Scientist: This site on a bacterial VOC domain-containing protein sets greasy strand side chains beside loops rich in acids and serines. How does a nanobody satisfy both? Numbering is sequential along each chain.

Target: MRRTADALADVQGPPYNAPPGDRPLPTPTIPLEEPHMELGAFSVSLTVKDLEASRRFYETLGFMPFAGDQAQGWLILKNGAHVIGLFQGMFERNMLTFNPGWDQNAQPVGAFTDVRELQRRLKARGVPLVSEADESTTGPASFVVVDPDGNPILVDQHV

Starting nanobody: QVQLVESGGGLVQAGGSLKVSCAASGRTSTIDVTAWFRQAPGKEREFVSGISVLDSTQYADSVKGRFTISRDNTKNTVSLQMDSLKPEDTAVYYCAARNSFGFDFRGEEDYNYWGQGTQVTVSS

Predicted starting complex, target first:
């Protein structure tokens, strides 16, 4: 959904026969297809006032505890592939959280796009970052961006 | 690398106010959390307050309602406004910064960079 040219890619399946003859494939005048932004595991990190009350509420929606430390004020809940984090008094704005290198069960995956590469791609597209991963390191790192409405997005690599 | 320099310490009467500031230089765009810690003579260093790049704040219980942390991204400065000061607030105040975005700012072992500290003395 990113853009752009609805001419070629979106209407491919032919119920329609291609014309006979050799049709030159044009040198693409369409924009180069951008690399897939593989962000890793996804969750929503929710700020809550009363962790126990919020836990009970989300359990009625079929979420179950998956990780966290309720005594330290945070829990991660899952319902199938849907993951939310509940954080009592730790931040003011809900955020989207992605974890490069993890699947939805927080298990390492083999091949993934490193957080620093994701950062480089966003910078190349002109996206300003609120904080940056340190390009001189490998392994765990994170960056933060905000969307046009100021909603925070954390990309947090743990591997 | 990131360098942190504190300023604004000094002597103040009990009930007074003081503002300490921490100026960051170097690779400041990699900082996710900046915090103040303090160490009184003969005591362990303790967390005072922290602020993230998203302006989330945390305070030690002993300073809530009296201290206010803020940041000025254009100056790469984090400040701690300390009001209603008490003699037990007397300490060396250290600025610290970390490259990890986490939601609990209190663990001093998570901080990568530390300033040299500035003395705050509150007299009776």

Colleague: It starts with mostly polar contacts from CDR1 and nonpolar ones from CDR2 and CDR3. Every structure and effect here is computed, not measured, by comparing predicted interfaces.

Scientist: In CDR3, Phe101 packs against target Met95, Val144 and Leu154, while Asp104 has no steady contact. Is F101L with D104N worth pursuing?

Colleague: Yes, it is predicted to bind better and becomes the best design so far. Leu101 keeps Met95 and Leu154, and binder Gln58 gains a hydrogen bond to the target's Met90 backbone. Asn104 makes no steady contact, though shedding a charge may suit this acidic target. Neither substitution earns sole credit.

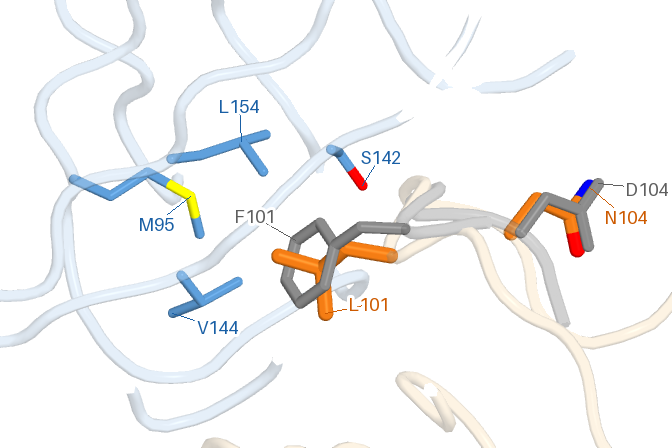
F101L and D104N near target Met95, Val144 and Leu154, with old side chains gray, new ones orange and target residues blue. Here and below, any dashes link polar atoms that lie close in one sampled model; the discussion ignores those that don't recur across predictions.

Scientist: Thr30 in CDR1 rests on target Asp134, and Leu54 in CDR2 on Val144 and Pro152. Does T30S with L54I strengthen or weaken the complex?

Colleague: It weakens the predicted complex greatly, leaving no reliable pose. Losing threonine's methyl or moving leucine's branch could spoil the fit.

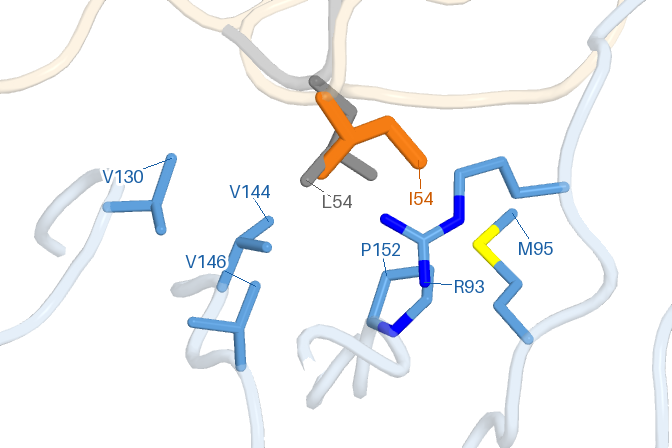
L54I beside target Met95, Val144 and Pro152.

Scientist: Do L54Y, at that same contact, and F105D, at a CDR3 position with no steady contact, disrupt association?

Colleague: Yes, severely in the prediction, and no pose is trustworthy. Tyrosine may be too bulky, or the added acid unwelcome.

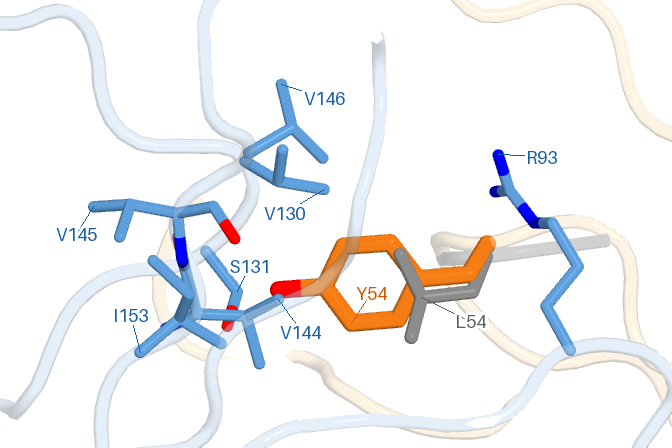
L54Y laid onto the earlier design's pose, near target Val130 and Val144.

Scientist: Binder Asp32 now hydrogen-bonds to target Ser131 and Ser142, and Asn99 grazes Ser142. Would D32Y with N99V bind less well than the best design so far?

Colleague: Yes, far less well by prediction, with no dependable pose. A large ring may not fit between those serines, and valine removes a polar group nearby.

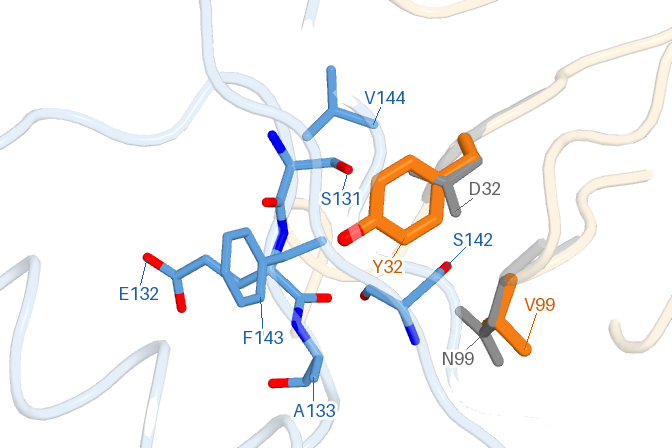
D32Y and N99V laid onto the earlier design's pose, near target Ser131 and Ser142.

Scientist: Is L54V with F105W worth pursuing, changing the leucine on target Val144 and Pro152 and the phenylalanine without steady contact?

Colleague: No, predicted binding is far worse and the placement uncertain. Isoleucine, tyrosine and valine all fare badly at 54, suggesting leucine's shape matters, though each comes with another substitution.

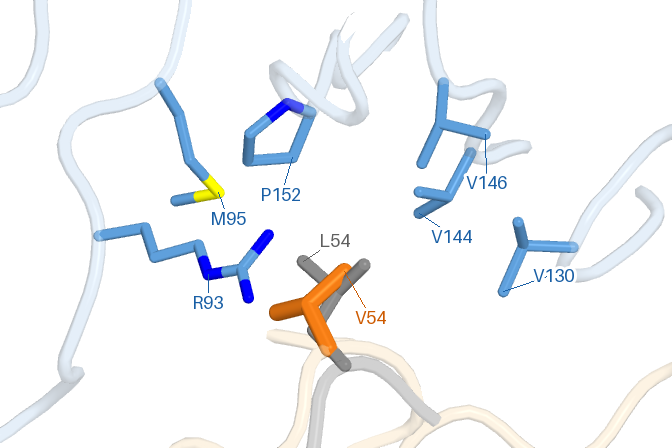
L54V near target Val144 and Pro152.

Scientist: Binder Thr30 lies against target Asp134, and Ser100 brushes Ser142. Does T30D with S100T strengthen or weaken the complex?

Colleague: The modelled complex is much weaker and has no convincing pose. Repulsion between Asp30 and the target's Glu132 and Asp134 is plausible.

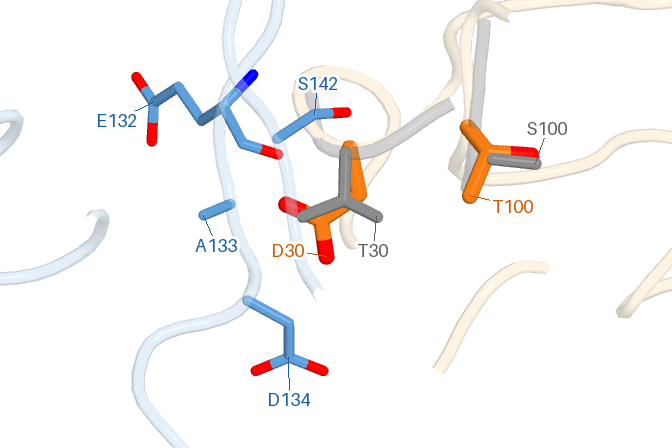
T30D and S100T near target Glu132, Asp134 and Ser142.

Scientist: D32T replaces the aspartate bonded to target Ser131 and Ser142, and F105I a residue without steady contact. Do they disrupt association?

Colleague: Yes, predicted association suffers badly. Thr32 only grazes the serines, probably lacking the reach, and Ile105 makes no steady contact. Binder Ser29 also loses a hydrogen bond to target Glu132.

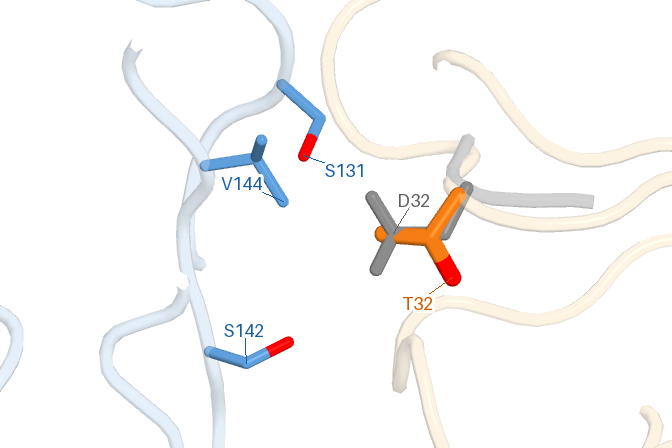
D32T beside target Ser131 and Ser142.

Scientist: Binder Asp32 bonds to those serines, Leu101 touches target Met95 and Leu154, and Gly107 has no steady partner. Would D32Q, L101F and G107L together bind less well?

Colleague: No, this mutant is expected to bind better and is now the best design so far. Gln32 hydrogen-bonds to Ser131 and the backbones of Glu132 and Ser142, plausibly because its longer amide both donates and accepts. The restored Phe101 packs against Val144 and Leu154, while Leu107 finds no steady partner. The credit can't be divided.

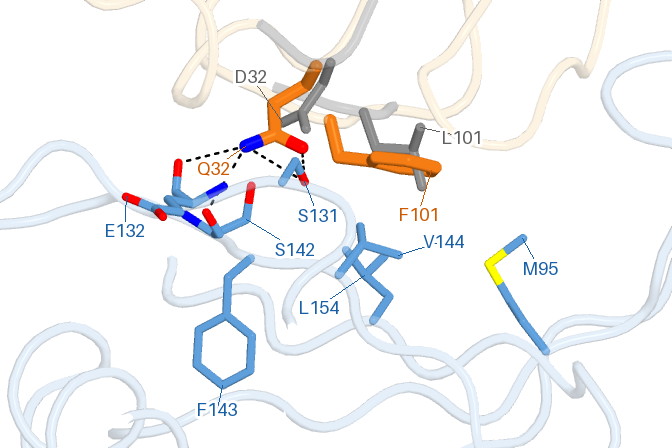
D32Q and L101F among target Ser131, Glu132, Ser142, Val144 and Leu154.

Scientist: In CDR2, Thr57 skims target Glu92, while Gln58 packs against Met90 and bonds to its backbone. Is T57R with Q58D worth pursuing?

Colleague: No, it is predicted to bind far worse. Arg57 merely brushes Gly89, Met90 and Glu92, forming no salt bridge. Asp58 loses Met90, probably because it is shorter and cannot donate a side-chain hydrogen bond.

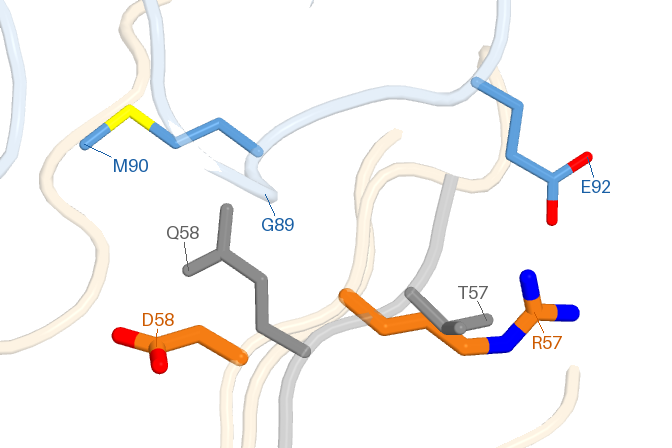
T57R and Q58D near target Gly89, Met90 and Glu92.

Scientist: Binder Ser56 touches target Phe91 and hydrogen-bonds to Glu92, and Phe105 now grazes Met90. Does S56G with F105N strengthen or weaken the complex?

Colleague: It weakens it in the model. Gly56 has no hydroxyl for Glu92, Asn105 has no steady contact, and binder Gln58 loses its bond to Met90. The hold on this target loop seems to loosen.

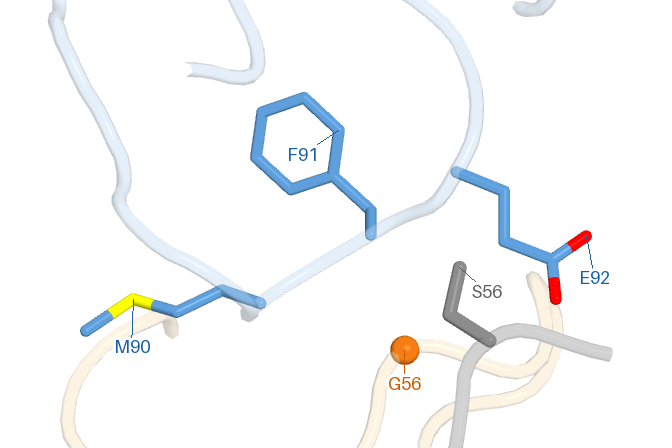
S56G beside target Met90, Phe91 and Glu92.

Scientist: Binder Ser29 bonds to target Glu132, Ser56 meets Phe91 and Glu92, and Phe101 covers Val144 and Leu154. Do S29F, S56Y and F101D disrupt association?

Colleague: Yes, predicted association deteriorates sharply, with no credible pose. Burying an acid against greasy residues is probably costly, and either new ring could crowd its loop.

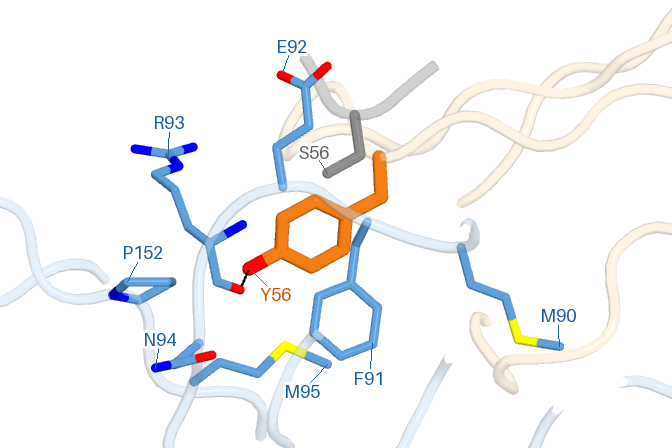
S56Y near target Phe91, Glu92 and Arg93.

Scientist: In CDR3, Phe103 contacts target Ser45, Phe87, Met90, Phe91, Met95 and Leu154, while Leu107 has no steady contact. Would F103P with L107P bind less well?

Colleague: Yes, the prediction is weaker binding. Pro103 keeps only Phe87 and Met90, and Pro107 has no steady contact. Binder Asn104 gains a hydrogen bond to target Gln72, but lost packing or a loop constrained by both prolines may outweigh it.

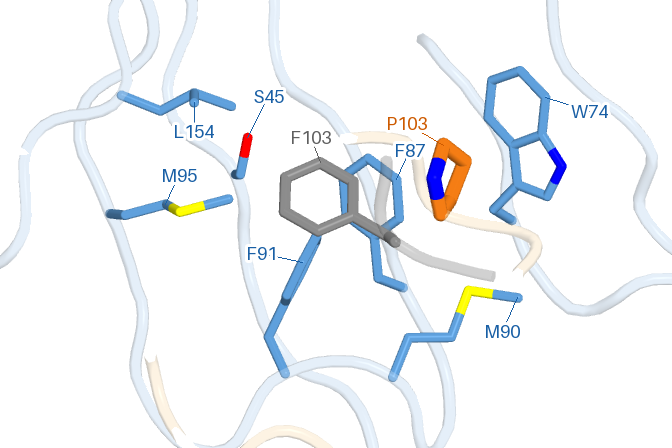
F103P near target Phe87, Met90 and Phe91.

Scientist: Binder Ser56 meets target Phe91 and Glu92, Ser100 skims Ser142, and Phe103 covers that broad patch. Is S56G with S100F and F103L worth pursuing?

Colleague: No, computed binding is far worse. Phe100 reaches target Ala141, Leu103 shifts to Trp74 and Phe87, and Gly56 only brushes Met90 and Phe91. As in the earlier Gly56 mutant, binder Gln58 loses its backbone bond, hinting that the serine supports it.

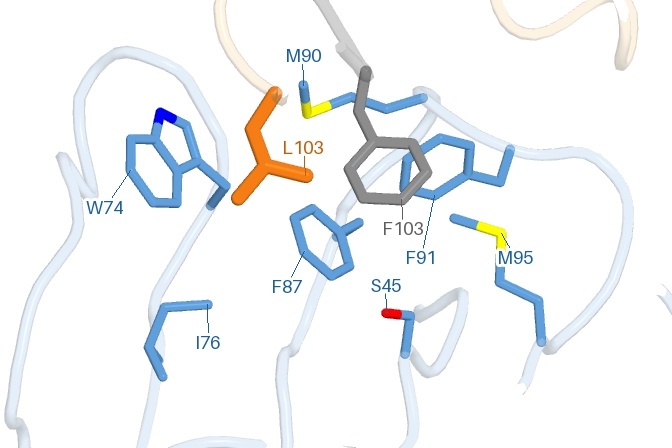
F103L near target Trp74 and Phe87.

Scientist: Binder Gln32 bonds to target Ser131, Glu132 and Ser142, Phe103 covers the same patch, and Asn104 grazes Gln72 and Met90. Do Q32S, F103H and N104L strengthen or weaken the complex?

Colleague: They are predicted to weaken it. His103 retains Phe87, Met90 and Phe91, and Leu104 packs against Gln72 and Met90. Ser32 loses the hydrogen bonds, apparently too short, like threonine.

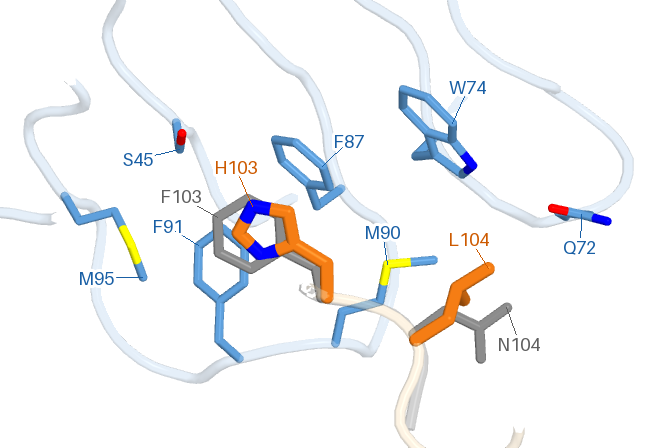
F103H and N104L near target Gln72, Phe87, Met90 and Phe91.

Scientist: Ser52 in CDR2 has no steady contact, and Phe103 spans the patch around target Phe87. Does S52N with F103P disrupt association?

Colleague: No, predicted association improves, making this the best design so far. Pro103 packs against Phe87, Met90 and Phe91, and Asn52 just reaches Phe91. Binder Val53 gains target Val144, Ser56 bonds to Glu92's backbone, and Thr57 bonds to Glu92 too. CDR2 may be seating more closely. Since F103P fares worse alongside L107P, its companions evidently matter.

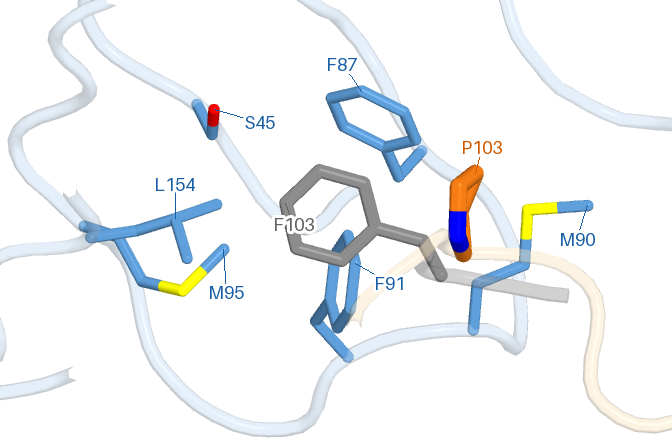
F103P beside target Phe87, Met90 and Phe91.

Scientist: Binder Ser29 holds target Glu132 through backbone and side-chain hydrogen bonds, and Thr30 rests on Asp134. Would S29Q with T30Y bind less well?

Colleague: Yes, less well in the prediction. Gln29 keeps the backbone bond but loses the other. Tyr30 spreads over Glu132, Ala133 and Asp134, and binder Arg27 loses its salt bridge to Asp134. Extra packing seems a poor trade for these polar contacts.

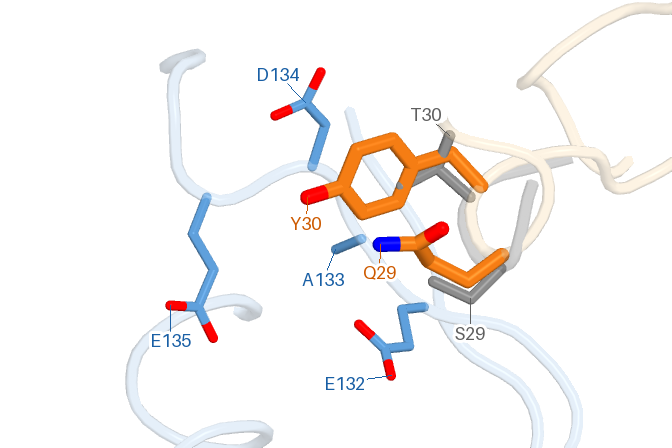
T30Y and S29Q along target Glu132, Ala133 and Asp134.

Scientist: Which design is best overall?

Colleague: The one carrying D32Q, S52N, F103P, D104N and G107L. Its interface is confidently modelled, and its predicted binding is far better than the start's.

Final nanobody: QVQLVESGGGLVQAGGSLKVSCAASGRTSTIQVTAWFRQAPGKEREFVSGINVLDSTQYADSVKGRFTISRDNTKNTVSLQMDSLKPEDTAVYYCAARNSFGPNFRLEEDYNYWGQGTQVTVSS

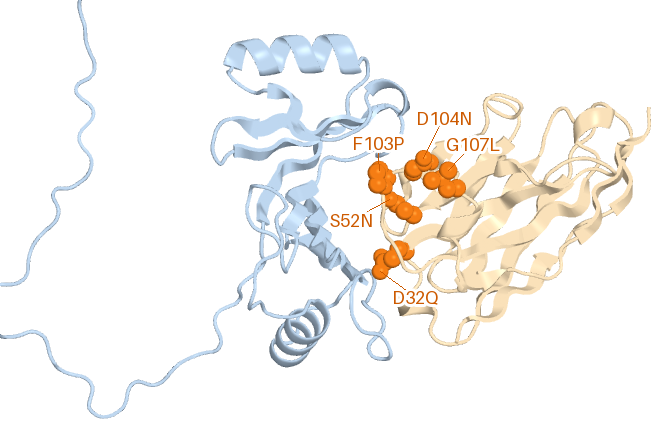
The final complex, with the target pale blue, the binder pale orange and side chains differing from the start as orange spheres.

Scientist: So what does this target want?

Colleague: At the acidic loop around target Glu132 and Asp134, the predictions favor binder Arg27 for a salt bridge, small Ser29 and Thr30, and a long amide at 32. On the greasy patch around target Met95, Val144 and Leu154, they favor Val53, Leu54 and phenylalanine or leucine at 101. Proline at 103, in the company of Asn52, suits target Phe87, Met90 and Phe91. Binder Ser56, Thr57 and Gln58 supply hydrogen bonds to target Met90 and Glu92.

The predictions discourage acids at binder positions 30, 58 and 101, bulky rings in CDR1, serine or threonine at 32, glycine at 56, and replacing Leu54. Because every mutant combines substitutions, each preference remains an inference.